# Mutational analysis of a nanobody designed against a flavin reductase-like protein

The target was a flavin reductase-like domain-containing protein from Pseudomonadota, and the sequence used may represent one domain of it.

Target sequence: MSRELRNALSCFATGVTVITARHDDQDFGLTCSSFNSVSLDPAIVLWSINRTSTSKSPILESGGYTVSVLAVEHSELAMKFCRDSHDERFNGVAIERAPSGRAIIEGAVAWFDCDLNGVIAAGDHDILLGKVTEFSSQQDSAGLVFERSRFGRVGEVA

Starting nanobody (VHH, 116 residues): QVQLQESGGGLVQAGGSLRLSCVASGRTSSLVSFVWFRQAPGKERKFVAAISNGGTTYAESVKGRFTISRDNAKNTVHLQMNSLKPEDTAVYYCHSFDLSTVKSYWGKGTQVTVSS

Here is the predicted structure of the unmutated complex.
Amino acid sequence: MSRELRNALSCFATGVTVITARHDDQDFGLTCSSFNSVSLDPAIVLWSINRTSTSKSPILESGGYTVSVLAVEHSELAMKFCRDSHDERFNGVAIERAPSGRAIIEGAVAWFDCDLNGVIAAGDHDILLGKVTEFSSQQDSAGLVFERSRFGRVGEVA
Amino acid sequence: QVQLQESGGGLVQAGGSLRLSCVASGRTSSLVSFVWFRQAPGKERKFVAAISNGGTTYAESVKGRFTISRDNAKNTVHLQMNSLKPEDTAVYYCHSFDLSTVKSYWGKGTQVTVSS
């Protein structure tokens, strides 16, 4: 059953990202918990997007995207980028600009500017492979965690 | 190593059709994604269509008009372009990703010009 599978998958704690793109001078963004690294050399990352997502077309058509790894303070922003209409997602959101011109969420723990490098259909999602062209990270920022459908933070195990 | 070679571009009137081909040669067994991109003069390179073992994906602007297909026996990917519009004028690039080496490959492009 799809609900039981989703519940089981949610036991795997993830970081939380906002994926942004810029198309026709308009910003697009969506919250994503499927971000992962693939390779350091060459620098490749992946994430997956629902094939019916209305964010997919602008991301694909722009040929690239930027990944903002969210900080613990961004839990409300993470909900905004999965609930609000596209026209409203950036309202009241502080952003910086990546070298590509795409939005970076201000205060992100890290960000990655990416060129689209592959599109692989996989069931109800497309896997998007990206080549990292620029990146940055913050030394002392705590990342937002998502586990069992709840936001949290990393605690150390002593 | 992998080389990609596009062909089939040309000049066509609006409403017409063209069929592009991208032939992959070299070590091709681990190529997992083929993507057509296009770039109009002075514009950014934009996604057109992709094909992988799991299926196909299209940009909204070409859906219903373009069809991507793959002939695995010939290591060739095709883009059938119907109902062409002047806005489809661009250089079309074939791109592929090799999962085993984590490398991507680009063809040199083929020009498509759609006159009104």
């Amino acid at each position: 059953m799809s609900r039981e599978l989703r519940n089981a998958l949610s036991c795997f704690a993830t970081g939380v990202t906002v994926i942004t793109a810029r198309h026709d001078d308009q910003d697009f963004g969506l919250t994503c918990s499927s971000f992962n690294s693939v390779s350091l050399d060459p620098a490749i990352v992946l994430w997956s997007i629902n094939r019916t997502s209305t964010s997919k077309s602008p991301i694909l058509e722009s040929g690239g995207y930027t990944v903002s790894v969210l900080a613990v303070e961004h839990s409300e922003l993470a909900m905004k980028f999965c609930r609000d209409s596209h026209d409203e997602r950036f309202n009241g959101v502080a952003i910086e600009r990546a070298p590509s011109g795409r939005a970076i969420i201000e205060g992100a723990v890290a960000w990655f500017d990416c060129d689209l490098n592959g599109v692989i259909a996989a069931g109800d999602h497309d896997i998007l492979l990206g080549k990292v062209t620029e990146f940055s990270s913050q030394q002392d920022s705590a990342g937002l965690v998502f586990e069992r459908s709840r936001f949290g933070r990393v605690g150390e195990v002593a | 190593q992998v080389q990609l070679q596009e062909s089939g571009g040309g000049l066509v009137q609006a409403g017409g059709s063209l069929r592009l081909s991208c032939v992959a040669s070299g070590r091709t067994s681990s190529l997992v994604s083929f993507v057509w991109f296009r770039q109009a003069p002075g514009k950014e390179r934009k996604f057109v269509a992709a094909i992988s073992n799991g299926g196909t994906t299209y940009a909204e602007s070409v859906k219903g008009r373009f069809t991507i297909s793959r002939d695995n026996a010939k290591n060739t990917v095709h883009l059938q372009m119907n109902s062409l519009k002047p806005e489809d004028t661009a250089v079309y690039y074939c791109h592929s990703f090799d999962l085993s080496t984590v490398k991507s490959y680009w063809g040199k492009g083929t020009q498509v010009t759609v006159s009104s």

The target site comprised the strand from Leu116 to Ala121, neighbouring strands, helical residues between Lys56 and Glu61, and loop residues Pro42 and Arg51. Numbering ran sequentially along each chain, without an antibody numbering scheme. All structures and binding outcomes here were computed, and none was measured. Each variant was compared with the parent sequence, meaning the best design up to that point. Mutated residues were always the nanobody's.

## 1. V32I, S52Y and G55V

Val32 (CDR1) grazed target Ile120, and Gly55 (CDR2) grazed Ala121. Ser52 (CDR2) packed against Ile120 and hydrogen-bonded to the Ala121 backbone. Predicted affinity was severely compromised. No reliable pose emerged, possibly because the larger CDR2 side chains crowded the target strand.

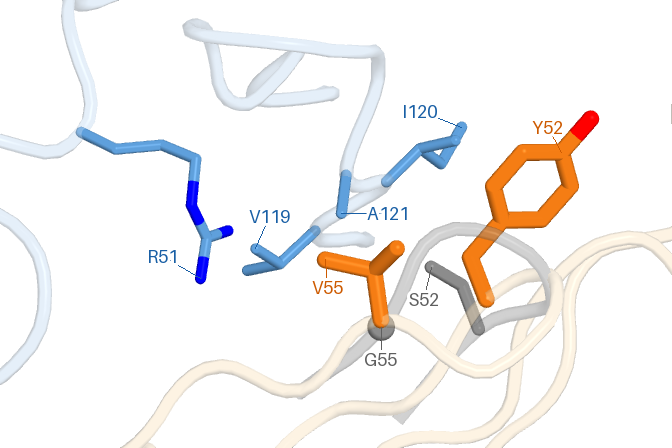
S52Y and G55V near target Arg51 and Val119 to Ala121, with old side chains in gray, new ones in orange and target residues in blue. The close-ups each come from a single predicted structure, whose polar contacts are dashed; the discussion ignores those that don't recur across predictions.

## 2. V32P and F97P

Val32 lay at the edge of target Ile120, while Phe97 (CDR3) rested on Leu129. The variant showed a large loss in computed affinity and could not be placed confidently. Proline lacks a backbone NH and restricts the chain, so either mutation may have distorted its loop.

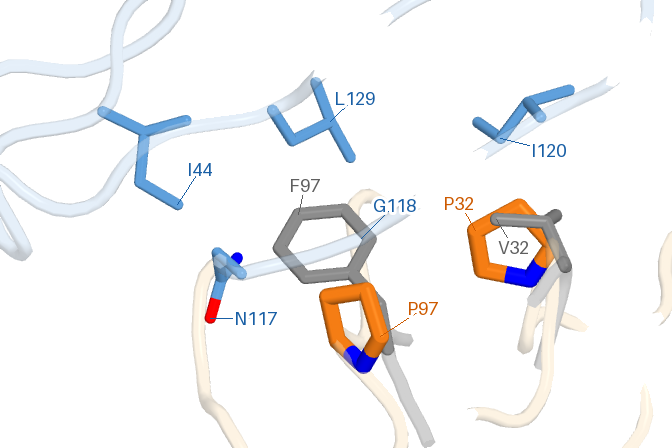
F97P and V32P with target Asn117, Ile120 and Leu129.

## 3. A50Y and G54S

In CDR2, Ala50 packed against target Val119, and Gly54 barely reached Ala121. The modelled consequence was greatly weakened binding, without a dependable pose. A tyrosine ring may not have fitted the space occupied by a methyl group, although G54S was not tested separately.

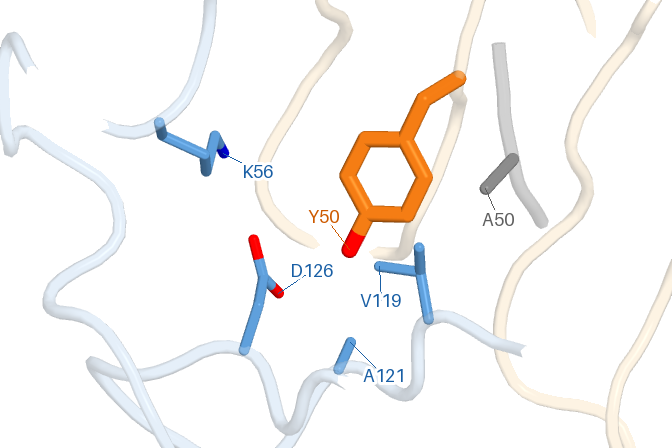
A50Y with target Lys56, Val119, Ala121 and Asp126.

## 4. G54W and V102W

Gly54 skimmed target Ala121, and Val102 (CDR3) lay against Ser39, Pro42 and Ile44. Predicted affinity was essentially unaltered, and the parent sequence was retained. Trp54 reached target Ile120, and Trp102 covered Val38, Pro42 and Ile44. Nanobody Thr57 gained contacts, but Ser52 and His95 lost packing, suggesting that the added bulk merely redistributed the interface.

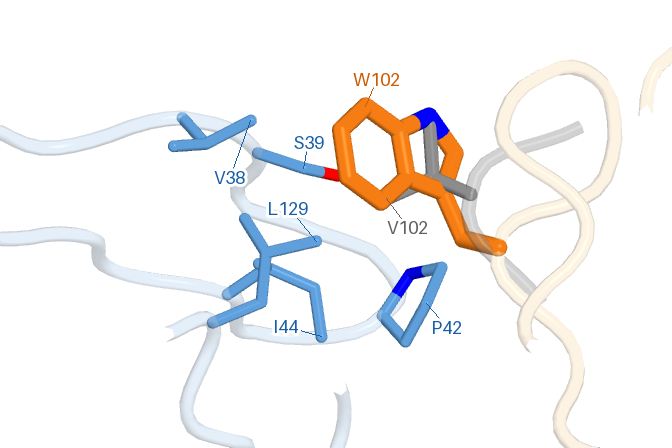
V102W with target Val38, Ser39, Pro42 and Ile44.

## 5. V32I, S33T and S104G

Val32 lightly touched target Ile120, Ser33 (CDR1) hydrogen-bonded to the Val119 backbone, and Ser104 (CDR3) to Asn117. Computed affinity showed no appreciable change, and the mutations were not kept. Ile32 and Thr33 both packed on target Ile120, and Thr33 preserved the backbone bond. Gly104 had no steady contact and Val102 left target Ser39, which may have offset the extra packing.

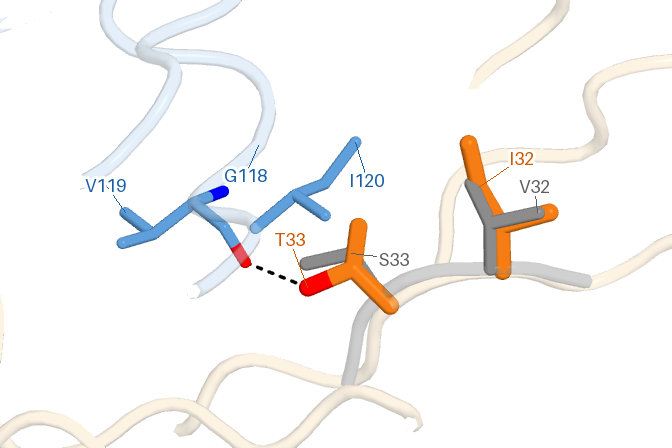
S33T and V32I with target Gly118, Val119 and Ile120.

## 6. V32I, V35I and S104F

In CDR1, Val32 and Val35 only brushed target Ile120 and Val119, respectively, while Ser104 hydrogen-bonded to Asn117. Binding was predicted to strengthen, and this variant became the parent sequence. Ile32 packed on target Ile120, Ile35 on Gly118, and Phe104 on Ile44, Asn117 and Lys131. The larger nonpolar side chains plausibly filled gaps, outweighing the lost bonds from Ser104 and His95 to target Asn117.

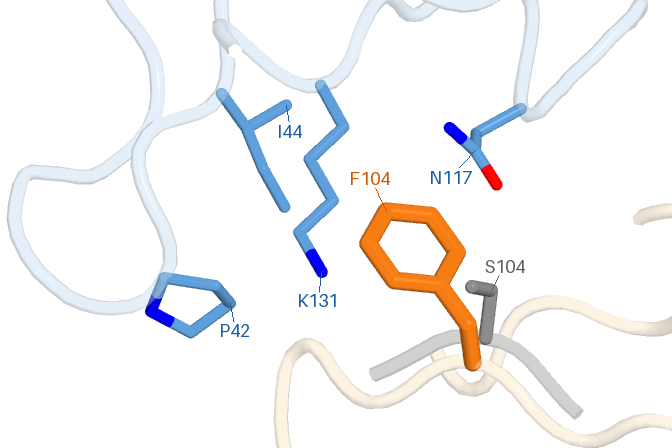
S104F with target Ile44, Asn117 and Lys131.

## 7. T56E and T57N

The backbone of Thr56 (CDR2) hydrogen-bonded to target Arg51. In this parent, Thr57 only grazed target Arg51, Lys56, Leu60, Val119 and Asp126. Predicted affinity improved, and both mutations were carried forward. Glu56 kept the backbone bond, while Asn57 hydrogen-bonded to target Lys56 and Asp126 and packed on Leu60 and Val119. An amide both accepts and donates hydrogen bonds, which probably suited this oppositely charged pair, although Glu56 may also have contributed.

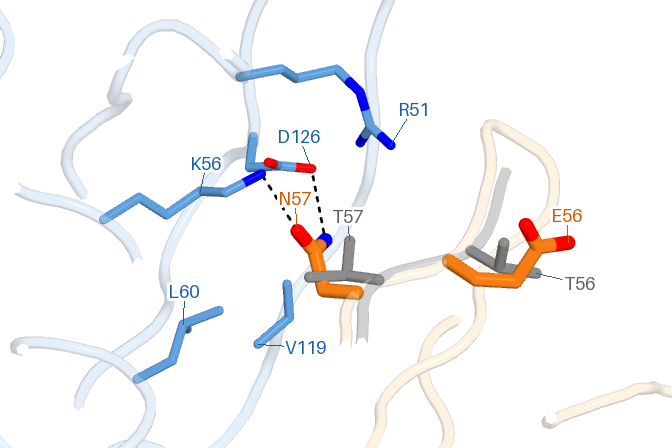
T57N and T56E with target Arg51, Lys56, Leu60 and Asp126.

## 8. S52D and N57T

Ser52 engaged target Ile120 and the Ala121 backbone, while Asn57 bridged Lys56 and Asp126. The variant suffered a large loss in modelled affinity and gave no trustworthy pose. Likely causes were removal of the amide, placement of a charge against the nonpolar strand, or both.

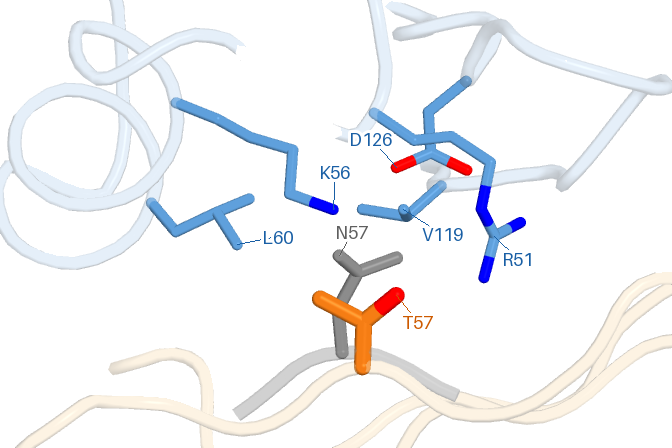
N57T with target Lys56, Leu60, Val119 and Asp126.

## 9. S52N, V102S and F104G

Ser52 contacted target Ile120 and Ala121, Val102 now only skimmed Ser39, Pro42 and Ile44, and Phe104 packed on Asn117 and Lys131. Binding was predicted to weaken greatly. Asn52 reproduced the serine's contacts, Ser102 touched target Pro42, and Gly104 scarcely reached Asn117. These contacts did not establish which mutation was responsible.

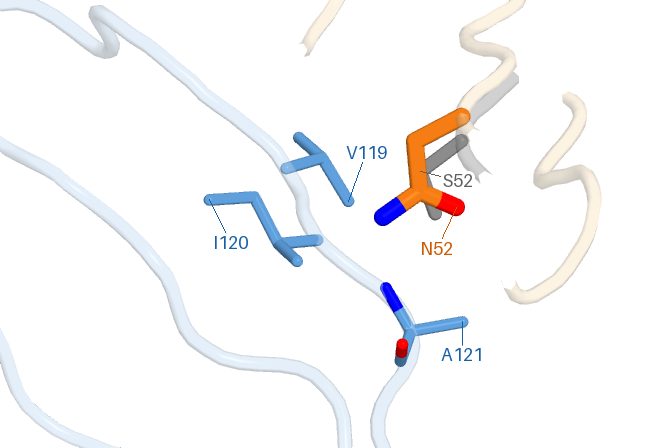
S52N with target Val119, Ile120 and Ala121.

## 10. S33G and S52N

Ser33 and Ser52 hydrogen-bonded to the target backbone at Val119 and Ala121, respectively. Predicted affinity was compromised. Gly33 made no steady contact, whereas Asn52 bonded to both backbone positions. Further contacts formed elsewhere, although Asn57 left target Leu60. The new bonds apparently did not make up for replacing the serines.

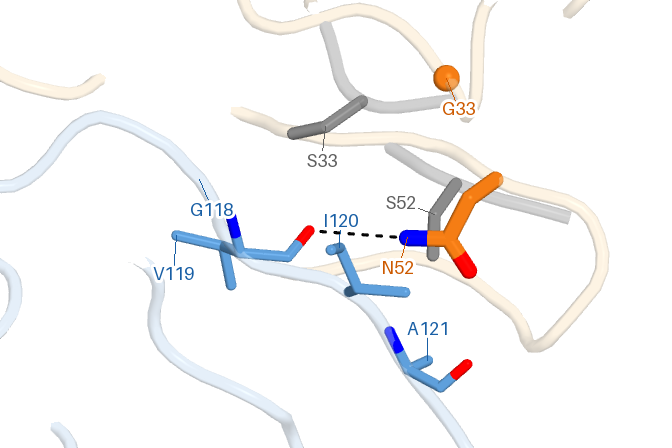
S52N and S33G with target Gly118 to Ala121.

## 11. V102T and F104G

Val102 sat loosely by target Ser39, Pro42 and Ile44, and Phe104 lay on Asn117 and Lys131. The variant achieved a large gain in computed affinity and became the parent sequence. Thr102 packed on target Ser39 and Pro42, while Gly104 barely met Asn117. Nanobody Ser33, Ile35 and Phe97 gained packing on target Gly118, Leu116 and Asn117, respectively.

Removing the ring may have let the nanobody settle closer, with threonine suiting the partly polar patch. Because F104G also appeared in variant 9, it was evidently insufficient regardless of its partners.

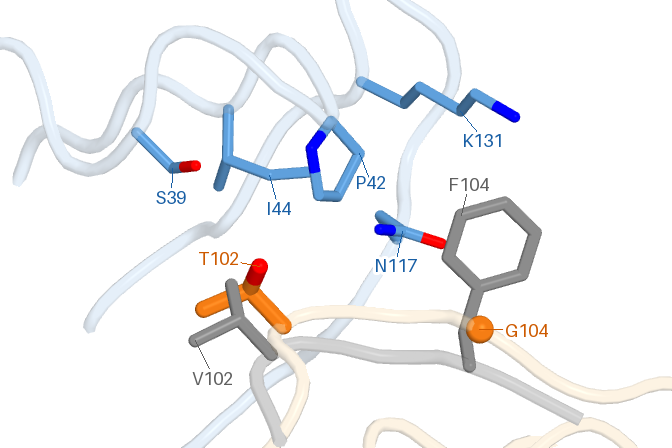
V102T and F104G with target Ser39, Pro42, Asn117 and Lys131.

## 12. I32L and F97L

Ile32 packed on target Ile120, and Phe97 on Asn117 and Leu129. The modelled consequence was much weaker binding. Leu32 still met Ile120, but Leu97 only grazed its surroundings, and Ser33, His95 and Thr102 each lost contact with part of the target. Leucine probably could not replace the broad aromatic surface, although an effect of I32L was not excluded.

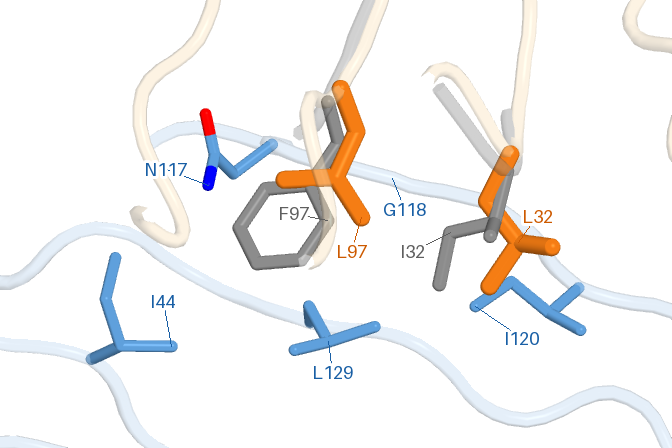
F97L and I32L with target Asn117, Ile120 and Leu129.

## 13. I35V and N57T

Ile35 lay against target Leu116 and Gly118, while Asn57 bonded to Lys56 and Asp126 and touched Leu60. Predicted affinity was sharply reduced. Val35 barely reached the strand, and Ser33 and Phe97 lost packing on it. Thr57 bonded to target Arg51 and Asp126 instead. Despite additional hydrogen bonds elsewhere, looser packing and loss of the Lys56 link seemed to dominate.

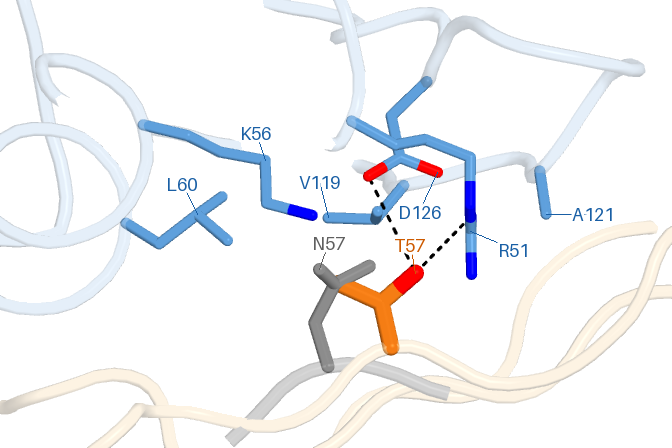
N57T with target Arg51, Lys56, Val119 and Asp126.

## 14. S33D and G104S

Ser33 packed on target Gly118 and bonded to the Val119 backbone, while Gly104 hardly touched Asn117. The variant showed a large loss in computed affinity. Asp33 kept the backbone bond and Ser104 bonded to target Asn117, but packing was lost at nanobody positions 33, 35 and 97. One or both mutations may have held the nanobody away from the strand.

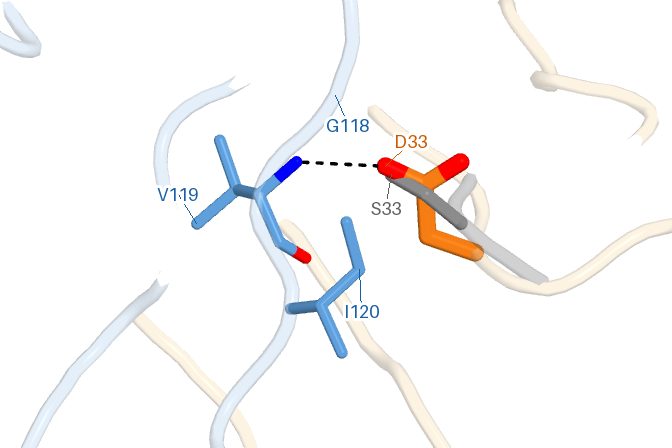
S33D with target Gly118, Val119 and Ile120.

## 15. I32V and S33D

Ile32 rested on target Ile120, and Ser33 engaged Gly118 and Val119. Predicted binding was roughly preserved, and the parent sequence stood. Both new residues maintained those contacts, although Ile35 left target Leu116. Tolerance of Asp33 here suggested that G104S, alone or in combination, accounted for the previous result.

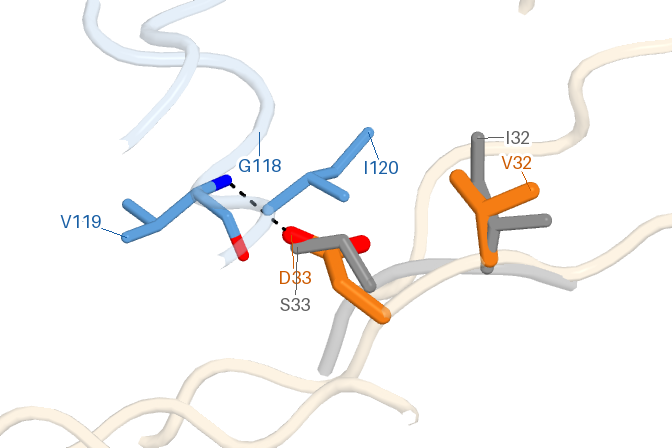
S33D and I32V with target Gly118, Val119 and Ile120.

## 16. I32L, S52P and E56Y

Ile32 and Ser52 both touched target Ile120, Ser52 also bonded to Ala121, and the Glu56 backbone bonded to Arg51. Predicted affinity was heavily compromised, and no reliable pose was found. Proline may have disrupted CDR2 and its bond to the strand, but the three effects could not be separated.

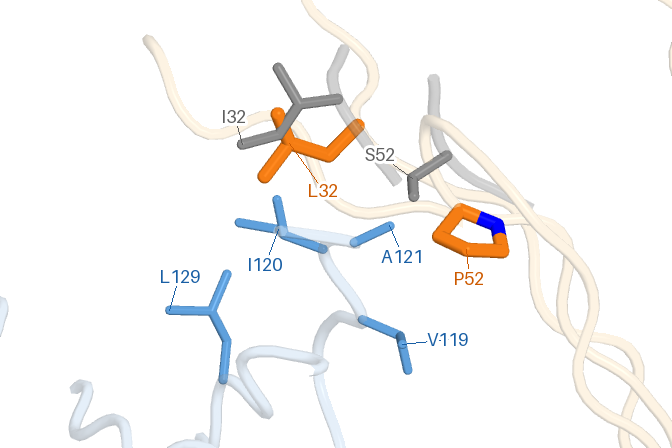
S52P and I32L with target Val119, Ile120 and Ala121.

## 17. A50Y, N57H and K103S

Ala50 packed on target Val119, Asn57 linked Lys56 and Asp126, and Lys103 (CDR3) brushed Pro42. Computed affinity fell steeply, with no confident placement. The shared outcome with variant 3 pointed to crowding by Tyr50, although His57 may also have disturbed the polar bridge.

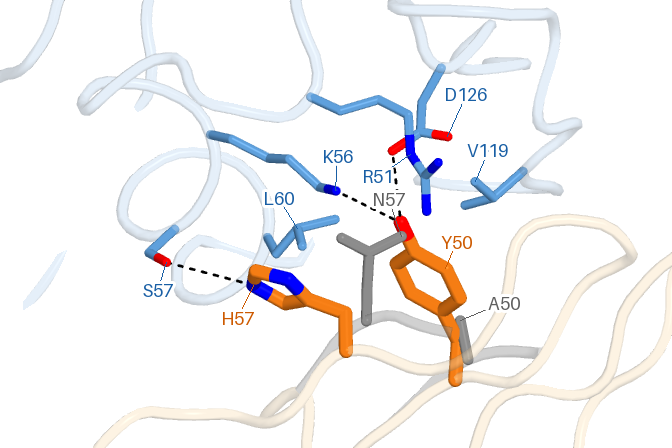
N57H and A50Y with target Lys56, Leu60, Val119 and Asp126.

## 18. S33W and N57Q

Ser33 sat against target Gly118 and Val119, and Asn57 contacted Lys56, Leu60 and Asp126. Binding was predicted to be far weaker, and no dependable pose resulted. Tryptophan was probably too large beside the strand, and glutamine may have carried the amide too far.

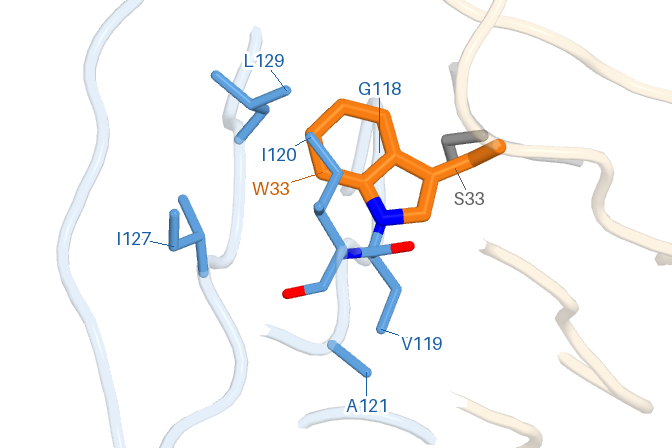
S33W, with the variant laid onto the earlier design's pose, near target Gly118, Val119, Ile120 and Leu129.

## Final design and requirements of the target

Variant 11 was the best overall, with a confidently modelled interface and far stronger predicted binding than the starting nanobody. It carried V32I, V35I, T56E, T57N, V102T and S104G.

Final sequence: QVQLQESGGGLVQAGGSLRLSCVASGRTSSLISFIWFRQAPGKERKFVAAISNGGENYAESVKGRFTISRDNAKNTVHLQMNSLKPEDTAVYYCHSFDLSTTKGYWGKGTQVTVSS

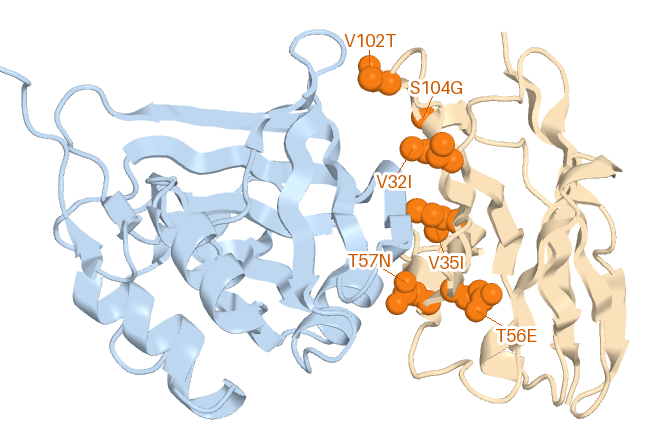
The final complex, with the target in pale blue, the nanobody in pale orange and side chains differing from the start as orange spheres.

The predictions favored close packing along target Leu116 to Ala121. Nanobody Ser33 and Ser52 bonded to this strand's backbone, while Ile32, Ile35 and Ala50 supplied nonpolar contacts, supported by framework Phe47 on target Leu60 and Leu116. His95 bonded to target Asn117, and aromatic Phe97 covered Asn117 and Leu129. At the flanks, the models preferred Asn57 between target Lys56 and Asp126, with Glu56 beside Arg51, and Thr102 on target Ser39 and Pro42, paired with Gly104.

The predictions argued against large rings at nanobody positions 33 and 50, proline at the contact positions tested, and replacement of Ser52, Asn57 or Phe97, although this evidence came from combined mutations. Extra hydrogen bonds were not favored when they came at the cost of packing against the strand.